Target, a GST N-terminal domain-containing protein from Nitrospirota: MEEPIKKARLYALSTCPVCKEVKSFLDDHNIKYEAVDVDLLDSGEQWVTSKELKRYNPSASYPTLVIEEVIKGFDEEAIKRALGINNP

Starting antibody Fv: VH: QVHLQQSGAELLRPGTSVKMSCKASGYTFTKYVIGWTKQRPGHGLEWIGDILPSRGITNYNEKFKGKATLTADKSSSTAYMQFSSLTSEDSAIYYCAREPNPVRPDDYKTYWGQGTSVTVSS VL: DIILTQDELSNPVTSGESVSISCRSSKSFFDSNSLTYFNWFLQRPGQSPQLLIYLVSNRASGVSDRFSGSGSGTDFTLEISRVKAEDVGVYYCQQSSLLTITFGGGTKLEIK

Backbone model:
Amino acid sequence: MEEPIKKARLYALSTCPVCKEVKSFLDDHNIKYEAVDVDLLDSGEQWVTSKELKRYNPSASYPTLVIEEVIKGFDEEAIKRALGINNP
Amino acid sequence: QVHLQQSGAELLRPGTSVKMSCKASGYTFTKYVIGWTKQRPGHGLEWIGDILPSRGITNYNEKFKGKATLTADKSSSTAYMQFSSLTSEDSAIYYCAREPNPVRPDDYKTYWGQGTSVTVSS
Amino acid sequence: DIILTQDELSNPVTSGESVSISCRSSKSFFDSNSLTYFNWFLQRPGQSPQLLIYLVSNRASGVSDRFSGSGSGTDFTLEISRVKAEDVGVYYCQQSSLLTITFGGGTKLEIK
């Protein structure tokens, strides 16, 4: 039926042990995600990616996992599930 | 060797504009951010803004929005800063600098041009 | 916006002494994976600024071990041991953690 689209992006550092733990966790649960090792990017791309990260997380800490859910139209049940709204 | 060569001193009248240059060599110009800094005698260093040449994306210090315009010419590896509506407050030395990697500094050095002296005389 | 405030040194320093230069931030820096983008620069007379310390406490390449940086939160310090004539100049603290760059007002070091 109409399943919400979930996208996961991991902002990481290549040398960060906690970042490696998050990657292992996601891999072990067969979660599709996009990982960016920001410290391995060219200088300008580090700068661009850091601006992006700070829009989501002002402290720009690593790791940061961004999970986005796209809900098309007024799908009340999908919205309730995504926001943890209980239905009596 | 990374080198930033800035344009020569400028003597200008109030109300005019100036465009100064910063020619880069010794590295891939488009891959690093170039920042601009103002230094007035007795006022220290004041960051104006920066630009990523590959994308033309700029950041400005709010104080200098509308005053400074940063551009880059990838084919000549040259960054430019234009100041408009000059006043005596704009008399200063202006530096360009290649900014280090924002996440992992890659050589533990910064690279600054020699400065461009701007004098605005009435 | 973050404002960085540096104190003036009250007197010229005697060669061979140690000196501390302080910088206070109007806003606390977050520890973004132990990365605090707080730096120190030296501008010697007639020269462009030169990086001394990056990420609070790391010496830039070629910088003497007489220079050390420390601090956290809103308070940061540059220590210079065994001050030499070549250390004369203006010291600036700088932050870049918010993709905007702020410099302190500068602290002039003079030797008597």
């Amino acid at each position: 039926m109409e399943e919400p689209i979930k996208k996961a992006r991991l902002y990481a550092l290549s040398t960060c042990p906690v970042c490696k733990e998050v990657k292992s966790f996601l891999d072990d649960h067969n979660i599709k995600y996009e990982a960016v090792d920001v410290d391995l990017l060219d200088s300008g791309e580090q700068w661009v990616t850091s601006k992006e990260l700070k829009r989501y997380n002002p402290s720009a800490s690593y790791p940061t996992l961004v999970i986005e859910e796209v809900i098309k139209g007024f799908d009340e049940e999908a919205i309730k599930r995504a926001l943890g709204i209980n239905n009596p | 060797q990374v080198h930033l060569q800035q344009s020569g001193a400028e003597l200008l009248r109030p109300g005019t504009s100036v465009k100064m240059s910063c020619k880069a060599s010794g590295y891939t110009f488009t891959k690093y951010v170039i920042g601009w800094t103002k230094q007035r005698p007795g006022h220290g260093l004041e960051w104006i803004g920066d630009i990523l040449p590959s994308r033309g994306i700029t950041n400005y210090n709010e104080k200098f929005k509308g005053k400074a315009t940063l551009t880059a010419d990838k084919s000549s590896s040259t960054a430019y800063m234009q100041f408009s509506s000059l006043t005596s407050e704009d008399s200063a030395i202006y530096y360009c600098a290649r900014e280090p990697n924002p996440v992992r500094p890659d050589d533990y050095k910064t690279y600054w041009g020699q400065g461009t002296s701007v004098t605005v005389s009435s | 916006d973050i404002i960085l405030t540096q104190d003036e040194l009250s007197n010229p320093v005697t060669s061979g002494e140690s000196v501390s230069i302080s910088c206070r931030s109007s806003k606390s820096f977050f520890d973004s994976n132990s990365l605090t983008y707080f730096n120190w620069f030296l501008q010697r007379p007639g020269q462009s600024p030169q990086l001394l310390i990056y990420l609070v406490s790391n010496r830039a390449s070629g910088v003497s071990d007489r220079f050390s940086g420390s601090g956290s939160g809103t308070d940061f310090t540059l220590e210079i041991s065994r001050v030499k004539a070549e250390d004369v100049g203006v010291y600036y603290c700088q932050q870049s953690s918010l993709l905007t760059i702020t410099f302190g007002g500068g602290t002039k070091l003079e030797i008597k």

Antibody residues carry HC (heavy chain) or LC (light chain) and are numbered sequentially along each chain, not by an antibody scheme. Unprefixed residues belong to the target.

The site centers on a helical stretch that presents S43, G44, E45, Q46, W47, V48, S50, K51 and K54. Nearby lie L13, D39, D42 and a loop running from P58 to Y62. Initially, the HC loops surround W47 and reach D39 and E45, while the LC meets the two lysines and Y62.

However plausible they look, all structures and binding effects here are computed, not measured. Each candidate is compared with the parent sequence, meaning the best design up to that point.

## Candidate 1: LC 32

Q: LC S32, in CDR-L1, only grazes S61. What does S to L at position 32 do?

A: The candidate comes out behind in the prediction. The leucine finds no lasting contact, HC N101 loses its hydrogen bond to S43, and HC R104 stops resting against D39. Why these HC contacts suffer is unclear.

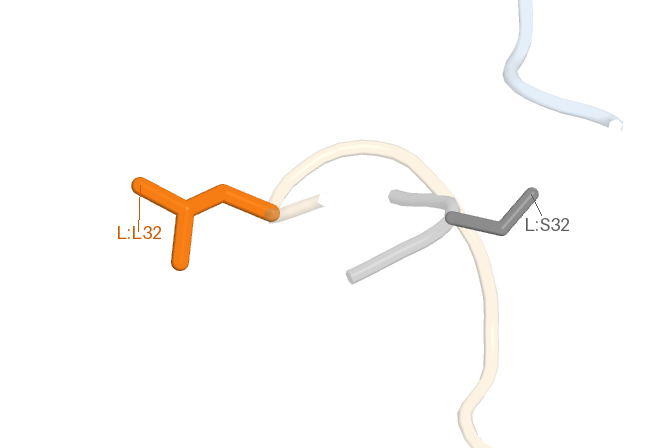
LC S to L at position 32, with the old binder overlaid on the new pose and no target residue within range; close-ups show old side chains gray, new ones orange and target residues blue. Each close-up shows one of several predicted models, with close polar atoms joined by dashes; a bond that most other predictions lack is treated as absent in the text.

## Candidate 2: HC 52 and 107

Q: HC L52, in CDR-H2, lies against G44 and W47, while HC D107, in CDR-H3, has no stable contact. How do L to Y at position 52 and D to F at position 107 fare?

A: The pair is predicted to stabilize the complex and becomes the parent sequence. HC Y52 covers G44, E45 and V48 and hydrogen-bonds to E45, while HC F107 makes no lasting contact here. HC V103 gains L13 and the HC P100 backbone bonds to W47, though HC D50 and HC I57 leave W47. A flat ring with a hydroxyl plausibly suits this helix face, but neither replacement is tested alone.

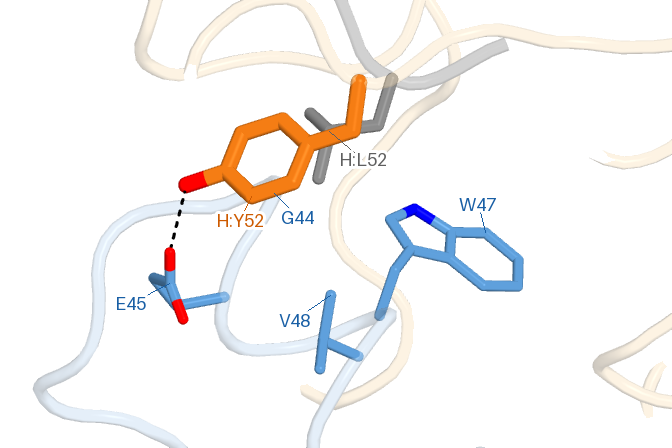
HC L to Y at position 52, with G44, E45, W47 and V48.

## Candidate 3: HC 100

Q: HC P100, in CDR-H3, hydrogen-bonds to W47 through its backbone. What follows from P to S at position 100?

A: The replacement is predicted to be harmless, without displacing the parent sequence. The serine merely brushes S43 and the bond to W47 disappears, while HC R104 reaches L13. That bond appears dispensable.

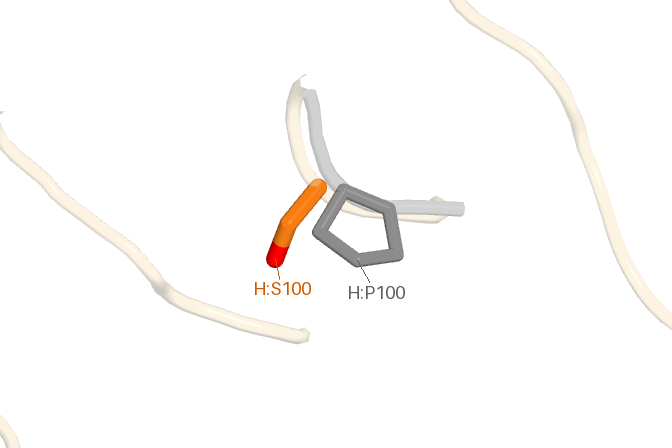
HC P to S at position 100, with no target residue close enough to draw.

## Candidate 4: HC 32 and 52

Q: HC Y32, in CDR-H1, rests on S43, and HC Y52 covers G44, E45 and V48. What happens with Y to H at position 32 and Y to N at position 52?

A: This candidate is far inferior by the score, and the model cannot place it reliably. Both side chains shrink, probably leaving the start of the helix poorly covered, although the blame cannot be divided.

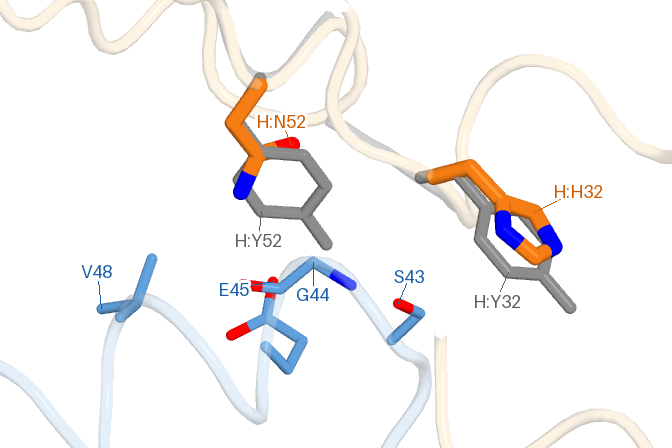
HC Y to H at position 32 and Y to N at position 52, overlaid on the earlier pose, with S43, G44, E45 and V48.

## Candidate 5: HC 32

Q: HC Y32 sits against S43. How does Y to Q at position 32 compare?

A: It is computed to be unfavorable. The glutamine hardly reaches S43, and HC V103 loses L13. This lone replacement suggests that the broad tyrosine ring supplies support that a flexible amide cannot.

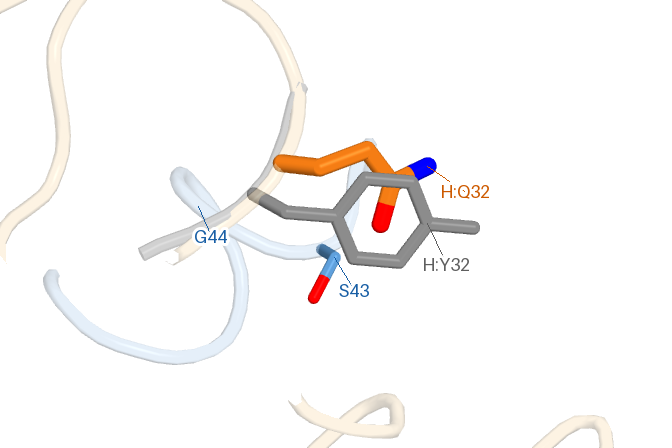
HC Y to Q at position 32, with S43 and G44.

## Candidate 6: HC 102 and LC 97

Q: HC P102, in CDR-H3, presses on Q46 and W47, and LC S97, in CDR-L3, skims K54. What about P to G at position 102 with S to D at position 97?

A: The combination comes out ahead in the prediction and is carried forward. HC G102 only grazes Q46, and LC D97 only grazes K54. However, HC D50 and HC Y52 now meet W47, and HC R55 regains V48, while HC N101 loses some packing. Removing the proline may let CDR-H2 settle closer, and the aspartate may complement the target's lysines; their contributions are not separated.

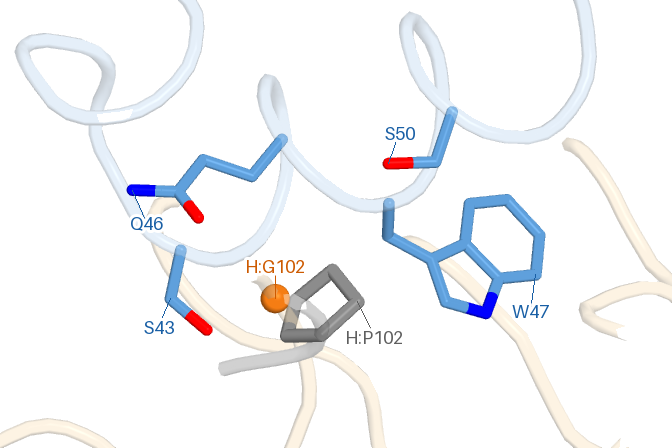
HC P to G at position 102, with S43, Q46, W47 and S50.

## Candidate 7: HC 103 and 104

Q: In CDR-H3, HC V103 contacts L13, D39 and Y62, with a backbone hydrogen bond to Q46, and HC R104 lies against D39. What comes of V to F at position 103 and R to D at position 104?

A: Together they are predicted to be harmful. HC F103 keeps the valine's contacts, but HC D104 has no stable partner. Putting a negative charge near D39 is a likely cause, though the larger ring could contribute.

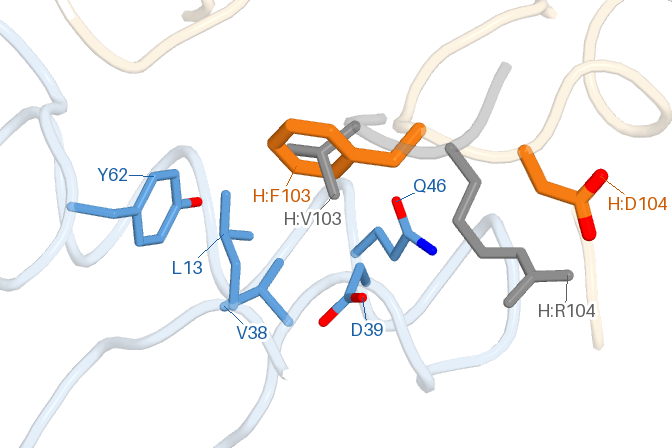
HC V to F at position 103 and R to D at position 104, with L13, V38, D39, Q46 and Y62.

## Candidate 8: HC 55 and LC 29

Q: HC R55, in CDR-H2, forms a salt bridge with E45 and leans on V48; LC F29, in CDR-L1, has no regular target contact. How do R to I at position 55 and F to Y at position 29 perform?

A: The prediction puts them behind. HC I55 scarcely touches V48, and LC Y29 makes no lasting contact. Losing the charge pair with E45 probably outweighs a new one between HC K31 and D42.

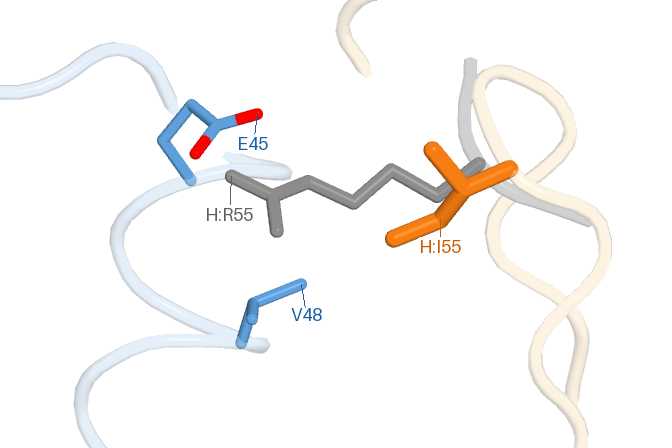
HC R to I at position 55, with E45 and V48.

## Candidate 9: HC 103 and LC 31

Q: HC V103 nestles against L13, D39 and Y62, whereas LC D31, in CDR-L1, has no stable contact. What is the effect of V to L at position 103 with D to G at position 31?

A: The result is inferior by the score. HC L103 retains only the backbone bond to Q46, HC R104 leaves D39, and LC G31 just brushes S59. Leucine may fit less well than valine, though the glycine could also matter.

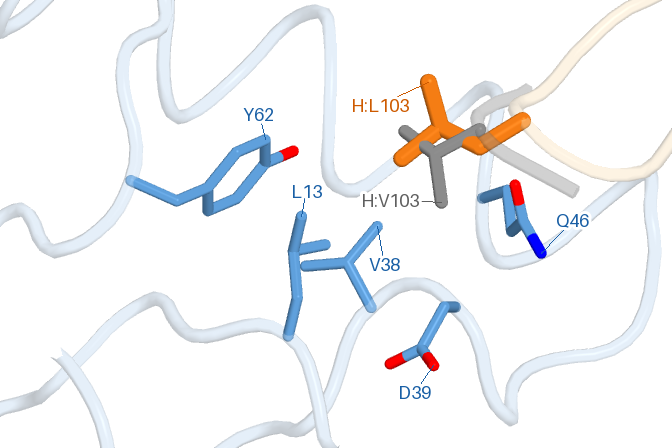
HC V to L at position 103, with L13, V38, D39, Q46 and Y62.

## Candidate 10: HC 52 and LC 29

Q: HC Y52 spans G44, E45, W47 and V48, and LC F29 has no steady partner. What do Y to K at position 52 and F to L at position 29 bring?

A: They are predicted to destabilize the complex severely, and no dependable pose emerges. Lysine could in principle pair with E45, but lacks the ring's broad surface. As in candidate 4, losing HC Y52 is the suspected cause, with a second replacement clouding the inference.

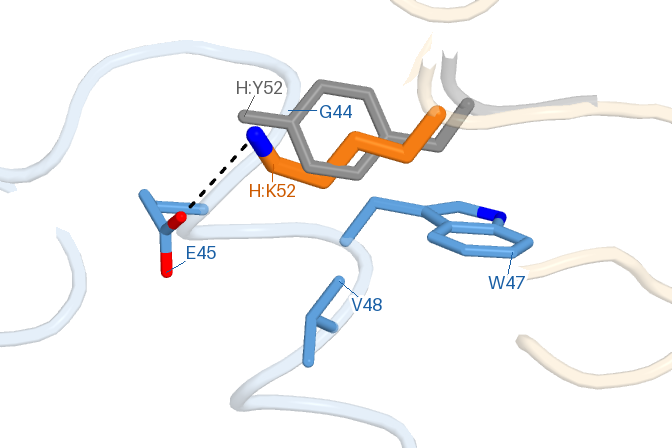
HC Y to K at position 52, with G44, E45, W47 and V48.

## Candidate 11: HC 106

Q: HC D106, in CDR-H3, makes no consistent target contact. Does D to P at position 106 matter?

A: The replacement is computed to be unfavorable. The proline also stays off the target, and HC V103 adds V38. The contacts do not explain the loss; proline may constrain the loop awkwardly.

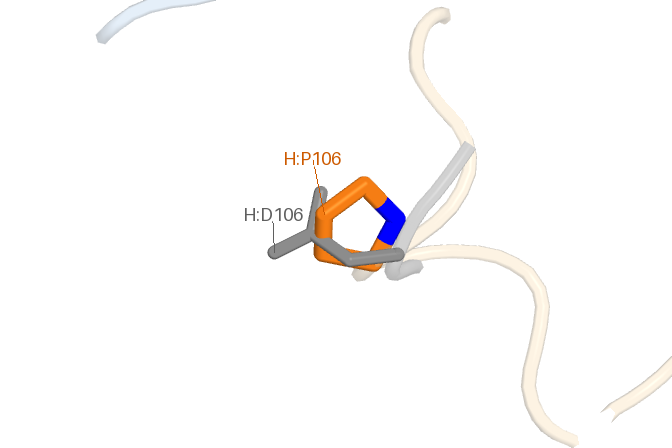
HC D to P at position 106, with no target residue in range.

## Candidate 12: HC 57 and LC 31

Q: HC I57, in CDR-H2, rests on W47, and LC D31 lacks a regular partner. Where do I to M at position 57 and D to H at position 31 lead?

A: The candidate is about level by the score, so the parent sequence stays. HC M57 touches both W47 and V48, and LC H31 meets S59. Extra contacts evidently need not bring a predicted gain.

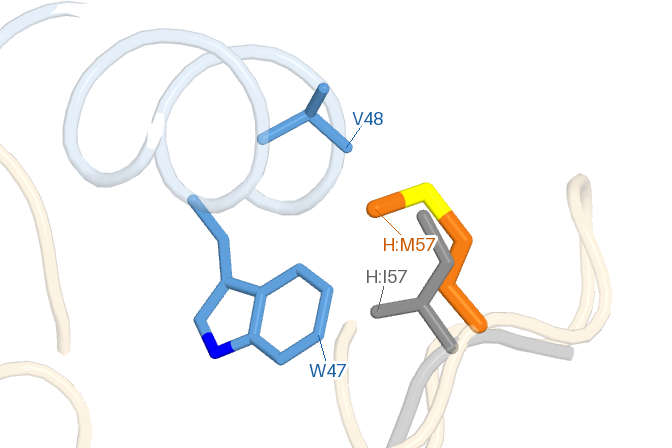
HC I to M at position 57, with W47 and V48.

## Candidate 13: HC 55 and LC 31

Q: HC R55 pairs with E45 and touches V48, while LC D31 has no lasting contact. How do R to D at position 55 and D to E at position 31 turn out?

A: The pair is predicted to destabilize the complex. HC D55 only skims V48, LC E31 gains no partner, and HC N59 leaves W47. As in candidate 8, a salt bridge from HC K31 to D42 appears, but seems not to make up for the one lost at E45.

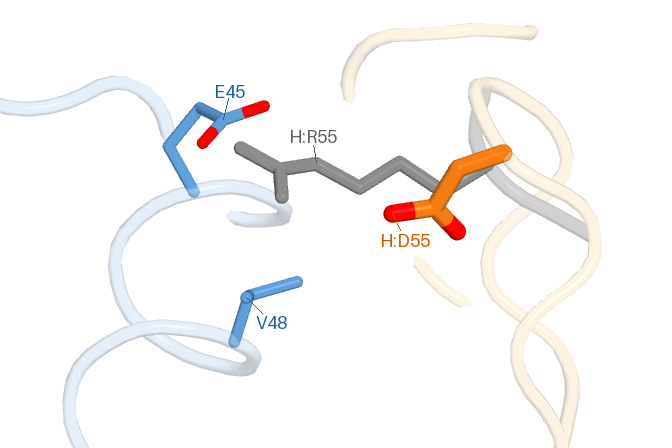
HC R to D at position 55, with E45 and V48.

## Candidate 14: HC 103 and LC 32

Q: HC V103 touches L13, D39 and Y62, and LC S32 currently has no stable contact. What results from V to L at position 103 with S to G at position 32?

A: This one falls behind in the prediction. HC L103 keeps D39 and the Q46 bond but trades L13 and Y62 for V38; LC G32 stays off the target. HC R104 again leaves D39. The resemblance to candidate 9 points toward the shared leucine.

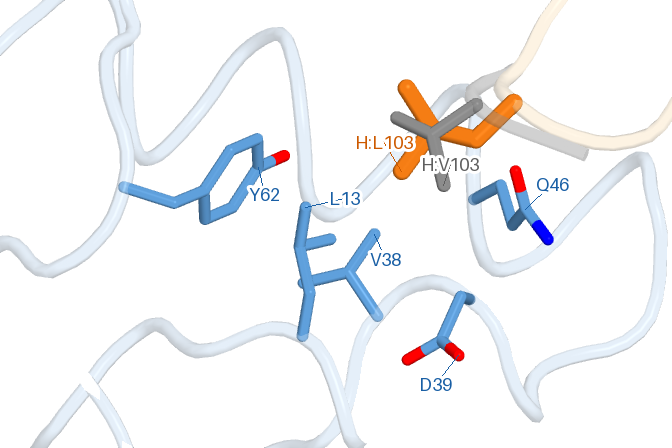
HC V to L at position 103, with L13, V38, D39, Q46 and Y62.

## Candidate 15: HC 57

Q: HC I57 lies against W47. What does I to E at position 57 change?

A: It is predicted to be harmless, and the parent sequence is retained. The glutamate still contacts W47. New hydrogen bonds join HC D50 to W47 and HC N59 to K51, while LC L98 loses its backbone bond to K51. This position seems to accept varied chemistry.

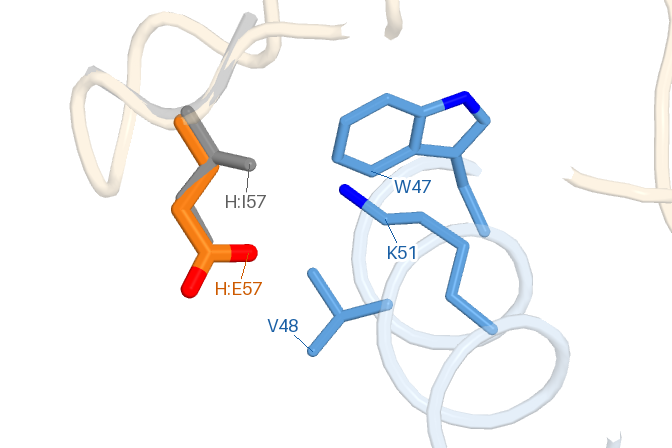
HC I to E at position 57, with W47, V48 and K51.

## Candidate 16: HC 31 and 103

Q: HC K31, in CDR-H1, touches D42 and bonds backbone to backbone with G44; HC V103 meets L13, D39 and Y62. What about K to L at position 31 and V to D at position 103?

A: The candidate is inferior by the score. HC L31 preserves the lysine's contacts. HC D103 adds a hydrogen bond to Q46 but loses the valine's packing, and HC R104 shifts from D39 to the L41 backbone. An acid probably suits neither nonpolar L13 nor acidic D39, though the lysine's lost charge may count too.

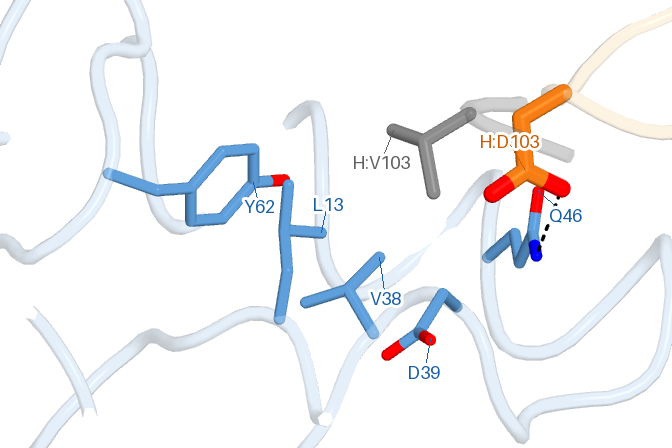
HC V to D at position 103, with L13, V38, D39, Q46 and Y62.

## Candidate 17: LC 31

Q: LC D31 has no consistent target partner. What is the effect of D to Q at position 31?

A: The prediction is essentially unchanged, as is the parent sequence. The glutamine makes no lasting contact either, suggesting that the charge here matters little.

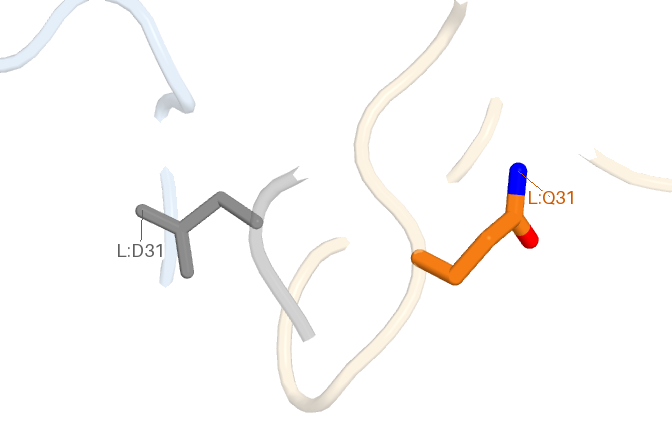
LC D to Q at position 31, with the old binder overlaid on the new pose and no target residue in range.

## Candidate 18: LC 96

Q: LC S96, in CDR-L3, has no stable target contact. How does S to D at position 96 fare?

A: It is predicted to be helpful and is kept. The aspartate does not itself engage the target, but LC F30 now meets P58 and LC S32 meets S61. The effect looks indirect, perhaps through repositioning of CDR-L1.

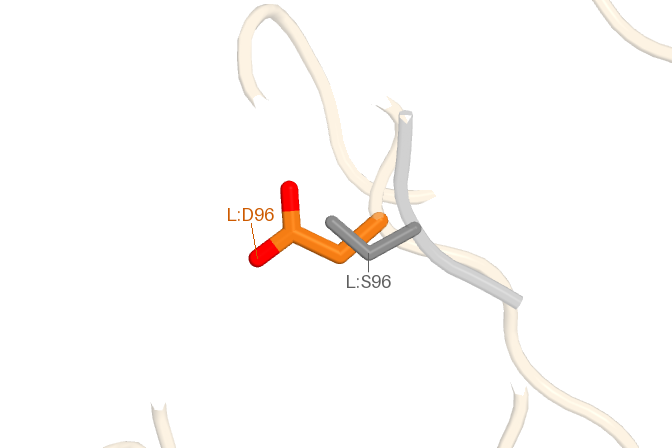
LC S to D at position 96, with no target residue close enough to draw.

## The resulting design

Candidate 18 is the best overall: VH: QVHLQQSGAELLRPGTSVKMSCKASGYTFTKYVIGWTKQRPGHGLEWIGDIYPSRGITNYNEKFKGKATLTADKSSSTAYMQFSSLTSEDSAIYYCAREPNGVRPDFYKTYWGQGTSVTVSS VL: DIILTQDELSNPVTSGESVSISCRSSKSFFDSNSLTYFNWFLQRPGQSPQLLIYLVSNRASGVSDRFSGSGSGTDFTLEISRVKAEDVGVYYCQQDDLLTITFGGGTKLEIK

It carries HC Y52, HC G102, HC F107, LC D96 and LC D97, and is far superior to the start by the score. In its confidently modelled interface, HC F107 now lies against D42, S43 and Q46.

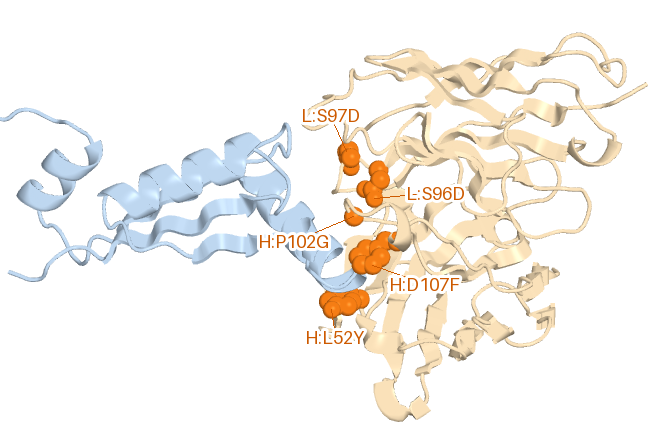
The final complex, target pale blue and binder pale orange, with side chains that differ from the start as orange spheres.

## What this target wants

The predictions favor aromatic cover on the helix, with HC Y32 over S43 and HC Y52 across G44 to V48, hydrogen-bonding to E45. HC V33, HC D50, HC I57 and HC N59 help enclose W47, and HC 57 tolerates methionine or glutamate.

They also favor arginines facing the target's acids, HC R55 at E45 and HC R104 at D39, and a compact valine at HC 103 beside L13. Most evidence for these and for HC Y52 comes from paired replacements.

On the LC, the favored design places LC F30, LC S32, LC N33 and LC L35 along the P58 to Y62 loop, with LC L98 and LC L99 against K54. Aspartate is favored at LC 96 without direct contact, while HC G102, HC F107 and LC D97 are supported only in combination.

The predictions argue against giving up either tyrosine, putting acids opposite D39 or E45, enlarging HC 103, or introducing leucine at LC 32 or proline at HC 106.